# Antibody mutations at a binding site on TonB

The target was the energy transducer TonB from Prevotella histicola, or possibly one domain of it. Its binding site spanned a helix near the N-terminus, the loop after that helix, and a strand leading into the C-terminal tail.

Target sequence: MPSYRGGYTTFLHDFSTNFQYSNQIDNNIQTNIVVQYVINKKGRLVGARIFNKEDKDLSCFDKAVLEALEKVQNWTPGEYHHKKVNVIIKQTIQIDMH

The starting antibody Fv: VH: EVQLLESGGGLVQPGGSLRLSCAASGITLSSYYKMYWVRQAPGKGLEWIGSIYLNEGGKTYYADSAKGRFTISRDNSKNTLYLQMNSLRAEDTAVYYCARGVGRTPGGLDLWGQGTLVTVSS VL: DIQMTQSPSSLSASVGDRVTITCQASESINSLFFAWYQQKPGKAPKLLIYRASNLESGVPSRFSGSGSGTDFTLTISSLQPEDFATYYCQQRDVFADSPVTFGGGTKVEIK

Predicted starting complex, target first:
């Protein structure tokens, strides 16, 4: 169970301040993006992807989400039986571009 | 000509209830809009009260000052947004605006009604 | 909770003056959802600037916005008679449930 320093609210804030997206969105409503990443045993976020989406199919919006996520590195590693382990995290982020 | 028009304001006693309407004309309230209620106490600044997405699901969100007392709803057949206000207090006295948010101007409210005055007083 | 502090709360200026209004957030915010509004007495607010620096359609080029992080500025390069009004900044965060926060306003008056 990795943890983000300052808790989940701080994680969301750091994500938000690193999120940049300039394309115009005429019909966008609210978007649920499912991300998957690893917090490795050194406490680094690596391997971020959009769940069930290949790299070749990533939209500009998807790439902006992943770029912001990769800048959010204030993690502590998960532990199992007193040893640091790699942990896969799957998470839904609700982004509103209105 | 495109406009939002609020109505239903008036004088109400503390603890009372009031329902405000926001009728759209010249545009149809689209599933692409996020609609807002924003209030302004006399001589004071703007305060967000709540929002509703007009898509299917129609999720609503409220400021702490409104949670549990105010409810946003809509009637697509009447092209109208509503604000039901219950358990009214003196500090709810304000001009109430409805406004539109769209993805072209993220976070910005590009269309406003003219407001309706609610006075909560004994 | 993010608080938006506008400065000054009021100012007096003459036609032709350069006017600068500031808005300071209590913590760093995303400029993508930062906006400025103009409000004249008895009227609803009118969107001037979105994304911190983009002019809304029909807004004169004498208006400009800048800033990022905690400090944002609205500038009127040469004040006109129709610009005497109260100005508000506004922000929200990127998430669907993010609250919207307005600054306290800056009233621009005739000197």
């Amino acid at each position: 169970m990795p943890s983000y320093r300052g808790g989940y609210t701080t994680f969301l804030h750091d994500f938000s301040t690193n999120f940049q997206y300039s394309n115009q969105i005429d019909n966008n409503i609210q978007t649920n993006i499912v991300v998957q990443y690893v917090i490795n045993k050194k406490g680094r976020l690596v391997g971020a992807r959009i769940f069930n989406k290949e790299d070749k199919d990533l939209s500009c919006f998807d790439k902006a989400v992943l770029e912001a996520l990769e800048k959010v590195q204030n993690w502590t590693p998960g532990e199992y039986h007193h040893k640091k382990v790699n942990v896969i995290i799957k998470q839904t982020i609700q982004i509103d571009m209105h | 000509e495109v406009q939002l028009l609020e109505s239903g304001g008036g004088l109400v006693q503390p603890g009372g209830s009031l329902r405000l309407s926001c009728a759209a004309s010249g545009i149809t309230l689209s599933s692409y809009y996020k609609m807002y209620w924003v209030r302004q106490a006399p001589g004071k600044g703007l305060e967000w009260i709540g929002s509703i997405y007009l898509n299917e699901g129609g999720k609503t969100y409220y400021a702490d000052s409104a949670k549990g007392r105010f409810t946003i709803s809509r009637d697509n057949s009447k092209n109208t947004l509503y604000l039901q206000m219950n358990s009214l207090r003196a500090e709810d006295t304000a001009v109430y605006y409805c406004a539109r948010g769209v993805g072209r101007t993220p976070g910005g409210l590009d269309l406003w009604g003219q407001g309706t005055l609610v006075t909560v007083s004994s | 909770d993010i608080q938006m502090t506008q400065s000054p709360s009021s100012l007096s200026a003459s036609v032709g003056d350069r006017v600068t209004i500031t808005c300071q957030a209590s913590e760093s915010i995303n400029s993508l959802f930062f906006a400025w509004y103009q409000q004249k007495p008895g009227k609803a607010p009118k969107l001037l600037i979105y994304r911190a620096s983009n002019l809304e359609s029909g807004v004169p080029s004498r208006f400009s916005g800048s800033g990022s992080g905690t400090d944002f500025t609205l500038t009127i390069s040469s004040l006109q008679p129709e610009d005497f009004a109260t100005y508000y900044c506004q922000q929200r965060d990127v998430f669907a449930d993010s609250p919207v926060t307005f600054g306290g306003g800056t009233k621009v008056e005739i000197k």

Structures and outcomes were all computed, so every statement about binding is a prediction from a modeled interface, not a measurement. HC and LC mark the antibody's heavy and light chains, each numbered sequentially, and residues without a chain label belong to the target. Each variant was built on the running best and compared with it.

## 1. LC positions 27, 28 and 32

The first variant had glycine in place of both LC Glu27 and LC Ser28, and glutamate in place of LC Leu32. Predicted affinity fell sharply. No reliable binding pose emerged. Originally, LC Glu27 had rested against His13, the LC Ser28 backbone had hydrogen-bonded to it, and LC Leu32 had touched Phe19 and Met97. The glycines may have loosened CDR-L1, or the new charge may have suited its hydrophobic neighbors poorly.

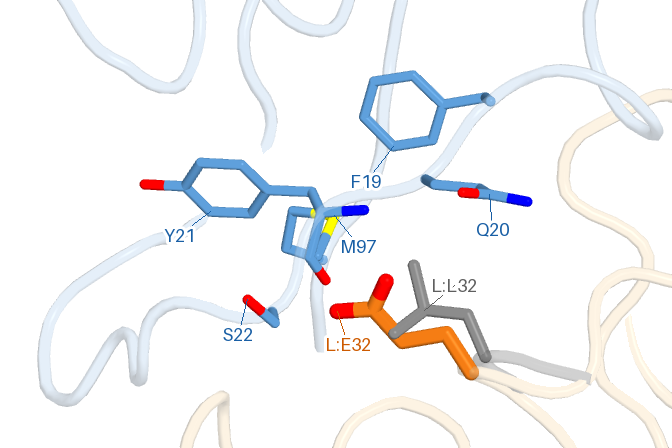
LC Leu32 to glutamate, laid onto the earlier pose near Phe19 and Met97, with the old side chain gray, the new one orange and target residues blue. Dashes in these pictures mark polar contacts in a single prediction; the text follows the consensus of the predictions, so the two can differ.

## 2. LC positions 32 and 92

With valine in place of LC Leu32 and lysine in place of LC Arg92, the antibody was expected to be a weaker binder. The shorter valine only grazed Tyr21 and Met97. Lysine kept the salt bridge and backbone hydrogen bond to Asp96, but lacked arginine's bond to the His98 backbone. LC Ala96 also lost its backbone pairing with Gln94. Either mutation could have been responsible.

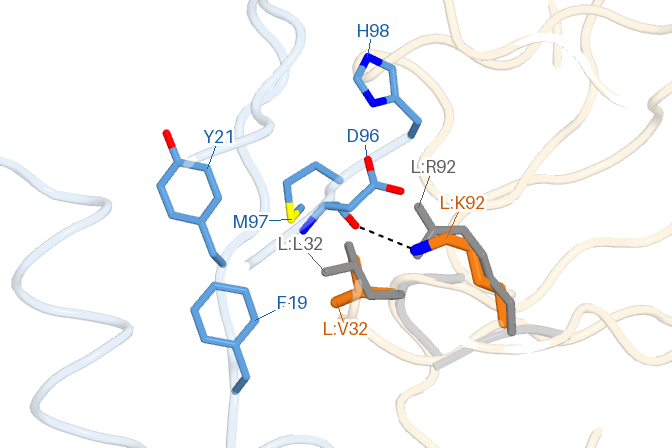
LC Arg92 to lysine and LC Leu32 to valine, with Phe19, Tyr21, Asp96, Met97 and His98.

## 3. LC position 32

Tyrosine in place of LC Leu32 was predicted to be harmful. Leucine had nestled against Phe19 and Met97, whereas the ring made only glancing contact with Tyr21 and Ser22. It apparently gave up that packing without gaining a useful interaction in return.

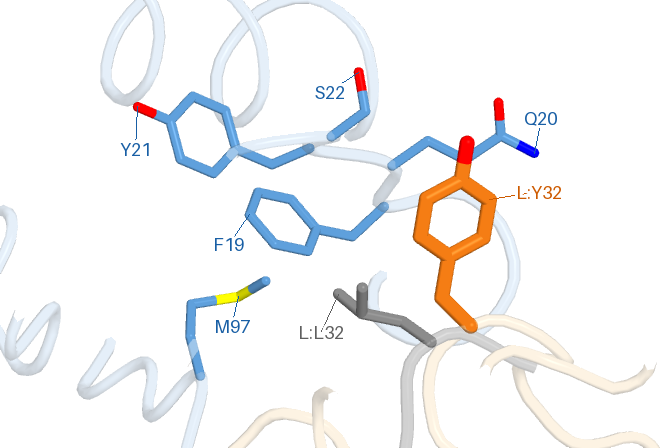
LC Leu32 to tyrosine, with Phe19, Tyr21, Ser22 and Met97.

## 4. LC position 33

Glycine in place of LC Phe33 made predicted affinity fall steeply. The phenylalanine had lain against Met97, a favorable pairing of an aromatic ring with a sulfur-containing side chain. Without it, the complex could not be modeled with confidence. Both the missing packing and a floppier loop were plausible causes.

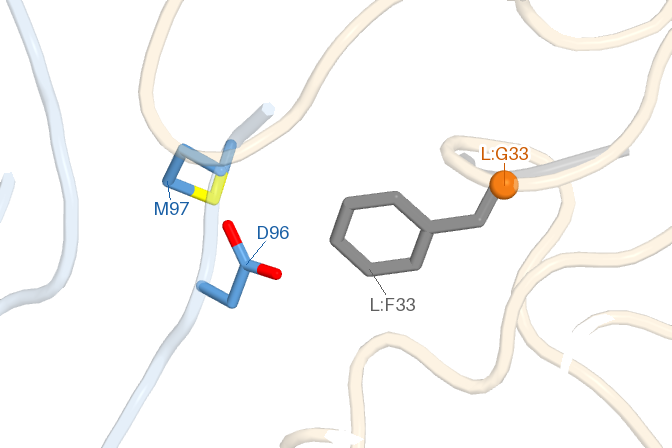
LC Phe33 to glycine, laid onto the earlier pose, with Asp96 and Met97.

## 5. HC position 103

Predicted affinity rose with serine in place of HC Gly103. Glycine had only brushed Ile25, Met97 and His98. Serine hydrogen-bonded to Asn27 and the Asp26 backbone and packed against Met97, although LC Leu32 lost its own Met97 contact. A small hydroxyl side chain seemed well suited to this polar loop. The variant became the running best.

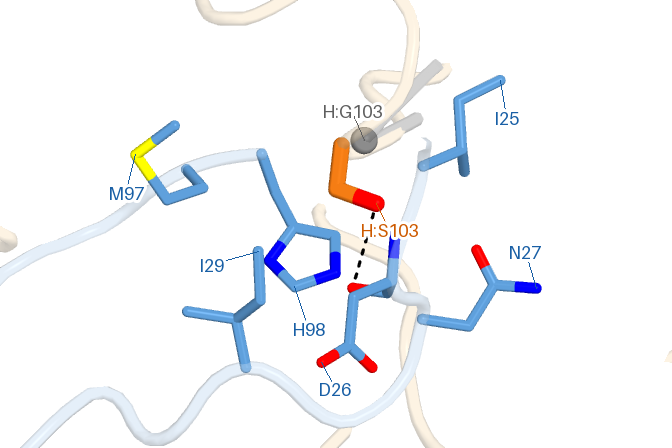
HC Gly103 to serine, with Asp26, Asn27 and Met97.

## 6. HC position 32 and LC positions 27 and 32

This variant combined leucine in place of HC Tyr32, threonine in place of LC Glu27 and arginine in place of LC Leu32. It was expected to be a weaker binder, and the running best stood.

The new HC leucine lost tyrosine's contacts with Asn27, Asn28 and His98. Threonine added a hydrogen bond to His13, and arginine traded packing against Phe19 and Tyr21 for contact with Met97, including its backbone. The pose shifted: HC Tyr33 engaged Asp96 and His98, while HC Lys34, HC Tyr36 and HC Tyr53 lost contacts with His98. That rearrangement may have outweighed the new bonds.

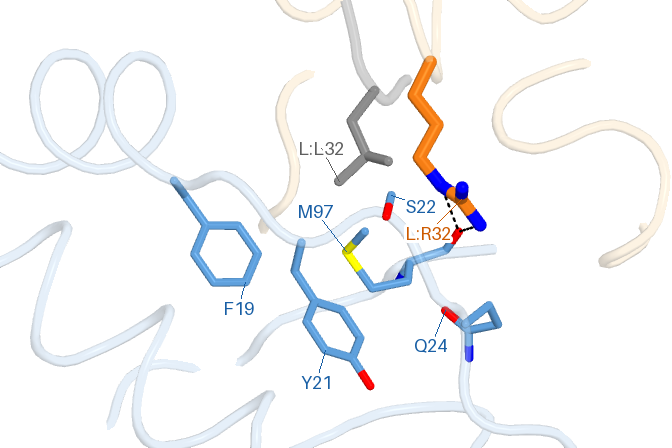
LC Leu32 to arginine, with Phe19, Tyr21 and Met97.

## 7. HC position 33 and LC position 93

Leucine in place of HC Tyr33, together with tryptophan in place of LC Asp93, was predicted to be helpful. Aspartate had hydrogen-bonded to Ser16, whereas the broad indole ring covered Thr9, Leu12, His13 and Ser16 along one face of the helix. LC Glu27 stopped packing against His13. HC position 33 went from a faint touch on His98 to no lasting contact.

Burying the helix face was the likelier source of the gain, though the mutations were not tested separately. Both were carried forward.

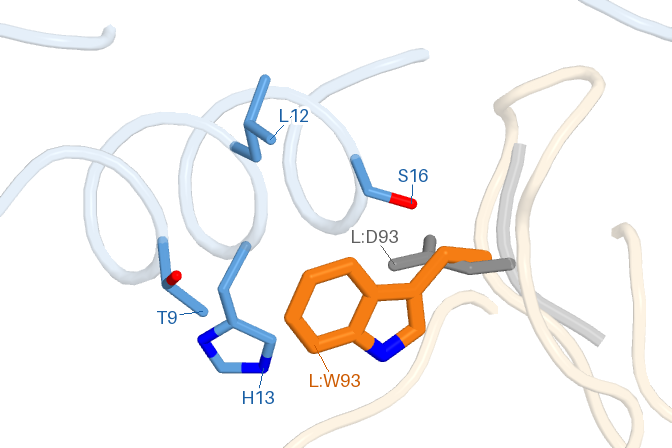
LC Asp93 to tryptophan, with Thr9, Leu12, His13 and Ser16.

## 8. HC positions 53 and 59 and LC position 32

The next variant carried leucine in place of HC Tyr53, serine in place of HC Lys59 and glutamine in place of LC Leu32. It was expected to be a stronger binder, and it became the running best with all three mutations.

Glutamine gave up leucine's packing against Phe19 and Met97, but hydrogen-bonded to the Phe19 and Tyr21 backbones and both bonded to and lay against Gln20. An amide can donate and accept hydrogen bonds, which suits an exposed loop backbone. HC position 53 went from packing against Gln30, Asp96 and His98 to skimming Thr31 and Asp96, and HC position 59 had no stable contact before or after. LC Arg92 lost some packing against Asp96. The glutamine offered the most visible explanation, but its effect was not isolated.

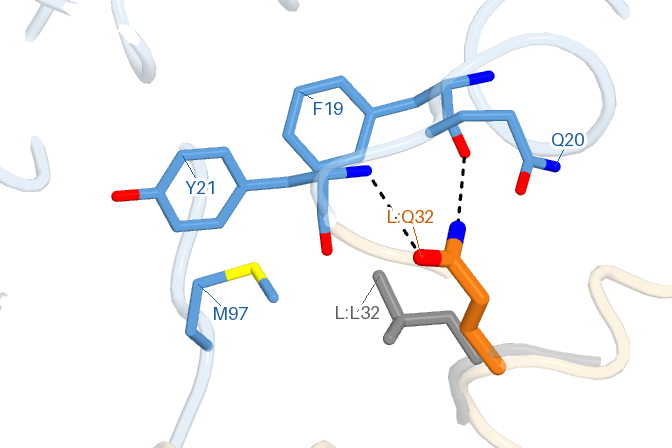
LC Leu32 to glutamine, with Phe19, Gln20, Tyr21 and Met97.

## 9. LC position 92

Glutamine in place of LC Arg92 caused a large fall in predicted affinity. Arginine had formed a salt bridge with Asp96 and hydrogen bonds to the Asp96 and His98 backbones. The shorter, neutral glutamine made no persistent contact. New contacts from HC Ser103 to Asn28 and from HC Gly107 to His98 evidently could not replace that charged anchor.

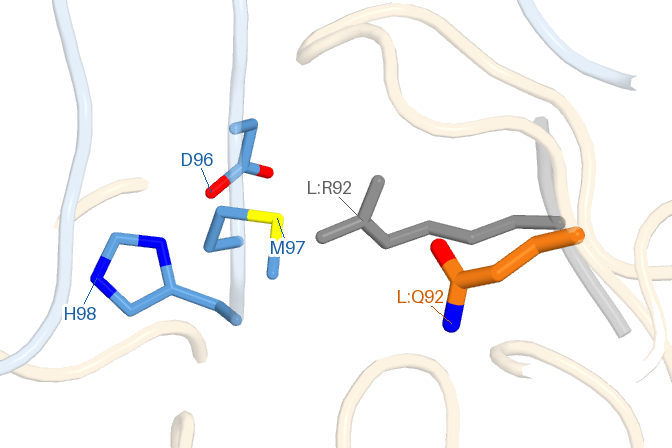
LC Arg92 to glutamine, with Asp96, Met97 and His98.

## 10. LC positions 30 and 93

Histidine in place of LC Asn30 and glutamine in place of LC Trp93 were together predicted to be very harmful. Asparagine had bridged the Ser16 and Phe19 backbones. Histidine kept only the Phe19 bond, while leaning on Thr17 and Phe19. Glutamine bonded to Ser16 but touched little else of the helix face that tryptophan had covered. LC Gln32 also lost its bond to Phe19. Scattered new HC contacts did not appear to offset these losses.

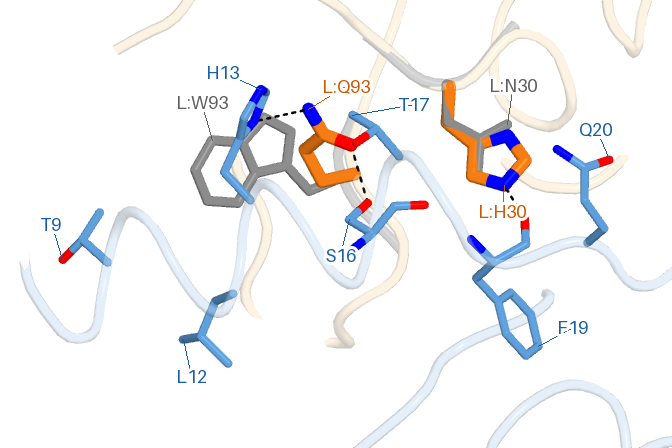
LC Asn30 to histidine and LC Trp93 to glutamine, with Thr9, Leu12, His13, Ser16, Thr17 and Phe19.

## 11. HC position 32

Valine in place of HC Tyr32 was predicted to be harmless, with no clear gain, so the running best stayed. Tyrosine's packing against Asn28 and its backbone bond to His98 disappeared, while HC Tyr61 gained a hydrogen bond to Gln94. The lost contacts were apparently minor or replaceable.

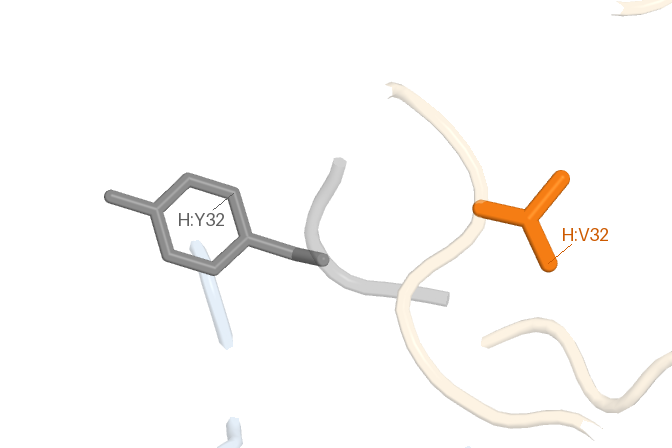
HC Tyr32 to valine, with the old binder laid onto the new pose and no target residue near enough to draw.

## 12. HC position 55

Predicted affinity held about level with tyrosine in place of HC Asn55. Asparagine had made no regular contact, whereas tyrosine reached Thr31 and His98 and hydrogen-bonded to Asp96. Elsewhere, LC Gln32 lost its bond to Gln20, so gains and losses may have canceled. The mutation was not kept.

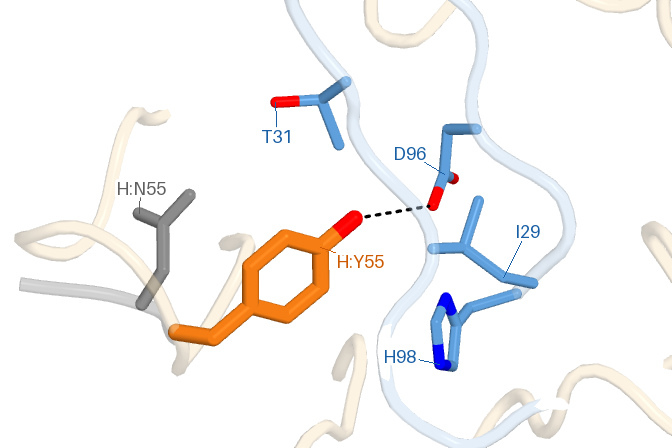
HC Asn55 to tyrosine, with Thr31, Asp96 and His98.

## 13. HC position 32

With asparagine in place of HC Tyr32, the antibody was expected to bind about as well as the running best, which was retained. Asparagine still packed against Asn28, and a hydrogen bond to the Asn27 backbone replaced the one to His98. As with valine, the aromatic ring seemed dispensable.

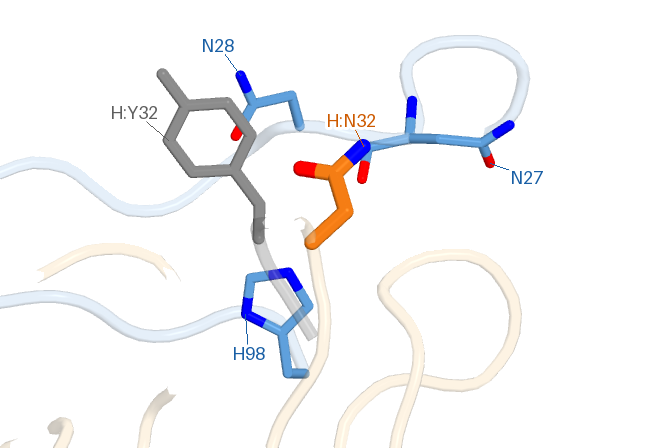
HC Tyr32 to asparagine, with Asn27, Asn28 and His98.

## 14. LC position 92

Tryptophan in place of LC Arg92 gave a variant expected to be a far weaker binder. Its pose was too uncertain to read contacts from. A bulky, uncharged ring could not reproduce the salt bridge to Asp96, and probably fitted poorly where arginine had bonded to the tail's backbone.

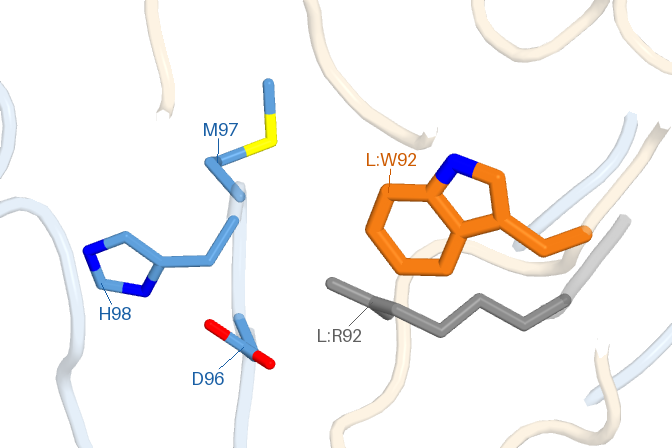
LC Arg92 to tryptophan, with Asp96, Met97 and His98.

## 15. HC positions 32, 101 and 103

Glutamine in place of HC Tyr32, asparagine in place of HC Gly101 and tyrosine in place of HC Ser103 together lowered predicted affinity. Glutamine kept the backbone bond to His98 but lost Asn28. Asparagine pressed against His98, which glycine had hardly touched, and tyrosine extended serine's Met97 contact to Asn27 and His98.

HC Gly107 gained a backbone bond to His98, and LC Glu27 regained His13. However, HC Tyr36 lost its bond to the His98 backbone, HC Pro106 left Met97, and LC Gln32 lost its Gln20 bond. The added bulk in CDR-H3 may have displaced the tail.

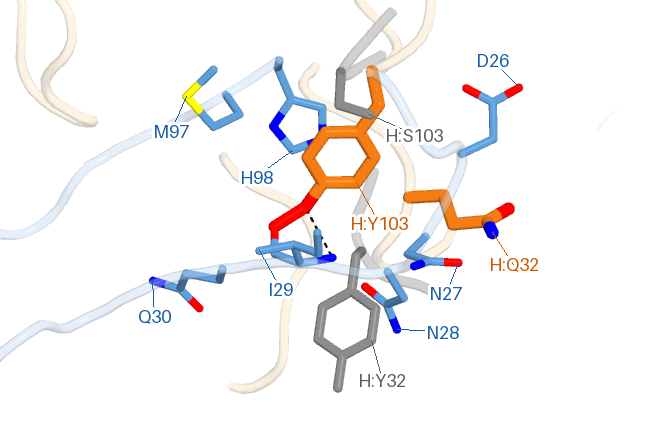
HC Ser103 to tyrosine and HC Tyr32 to glutamine, with Asn27, Asn28, Met97 and His98.

## 16. HC position 101

Leucine in place of HC Gly101 was predicted to be strongly harmful. It packed against His98, but HC Tyr32 and HC Tyr36 lost their hydrogen bonds to that residue, and LC Gln32 lost its bond to Gln20. The latter two losses had also accompanied asparagine here, suggesting that glycine left room the target's C-terminus needed.

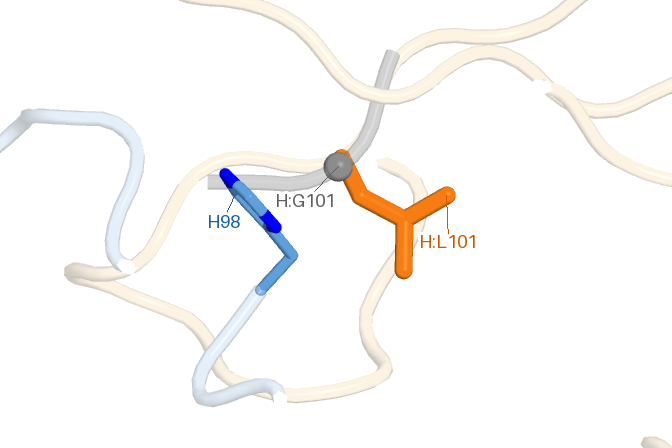
HC Gly101 to leucine, with His98.

## 17. LC position 30

With tyrosine in place of LC Asn30, predicted affinity dropped a long way. No trustworthy pose was obtained. Asparagine's compact amide had bonded to the Ser16 and Phe19 backbones at the end of the helix. A ring probably could not match that geometry, consistent with the bond that histidine had lost.

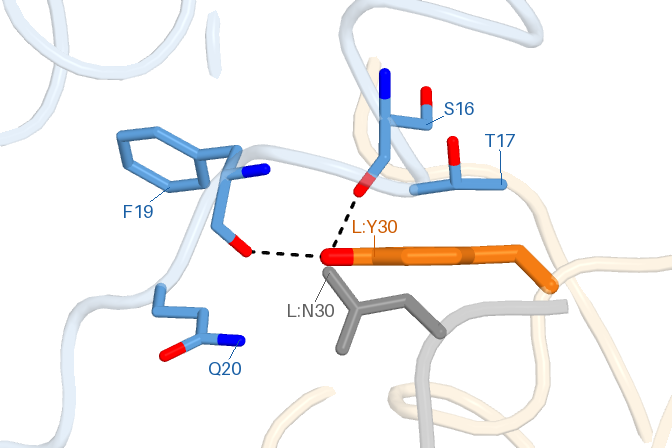
LC Asn30 to tyrosine, with Ser16, Thr17, Phe19 and Gln20.

## The final design and what the target favored

Variant 8 was the overall best, with a confidently modeled interface and predicted affinity far above the start. Its mutations were HC Leu33, HC Leu53, HC Ser59, HC Ser103, LC Gln32 and LC Trp93.

Final sequence: VH: EVQLLESGGGLVQPGGSLRLSCAASGITLSSYLKMYWVRQAPGKGLEWIGSILLNEGGSTYYADSAKGRFTISRDNSKNTLYLQMNSLRAEDTAVYYCARGVSRTPGGLDLWGQGTLVTVSS VL: DIQMTQSPSSLSASVGDRVTITCQASESINSQFFAWYQQKPGKAPKLLIYRASNLESGVPSRFSGSGSGTDFTLTISSLQPEDFATYYCQQRWVFADSPVTFGGGTKVEIK

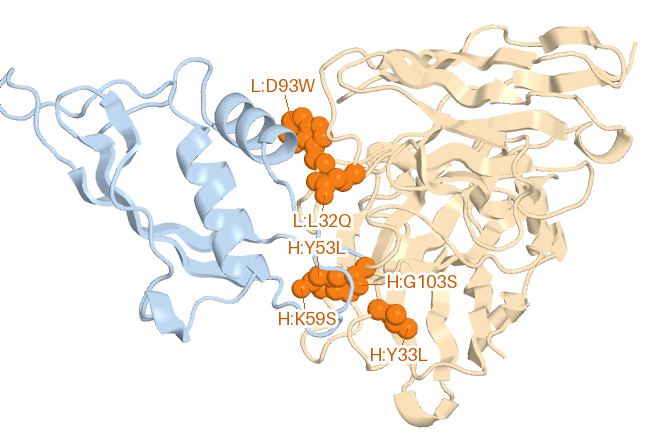
The final complex, with the target pale blue, the binder pale orange and side chains that differ from the start as orange spheres.

At the target's tail, the predictions favored positive charge beside Asp96, supplied by LC Arg92 and HC Lys34, and packing around Met97 from LC Phe33, HC Pro106 and HC Ser103. That serine was helpful on its own, although its loop hydrogen bonds were absent from the final model. LC Val94 and LC Ala96, never mutated, paired their backbones with Asp96 and Gln94.

On the helix, the favored design laid broad aromatic side chains, LC Trp93 and LC Phe95, over the face around Leu12 and Ser16. Along the backbone from Ser16 to Tyr21, it used amides, LC Asn30 and LC Gln32. HC positions 32 and 55 tolerated single mutations without a clear benefit.

The predictions argued against replacing LC Arg92 with a neutral residue, stripping the ring from LC Phe33, putting rings at LC positions 30 or 32, and crowding His98 with a side chain at HC position 101.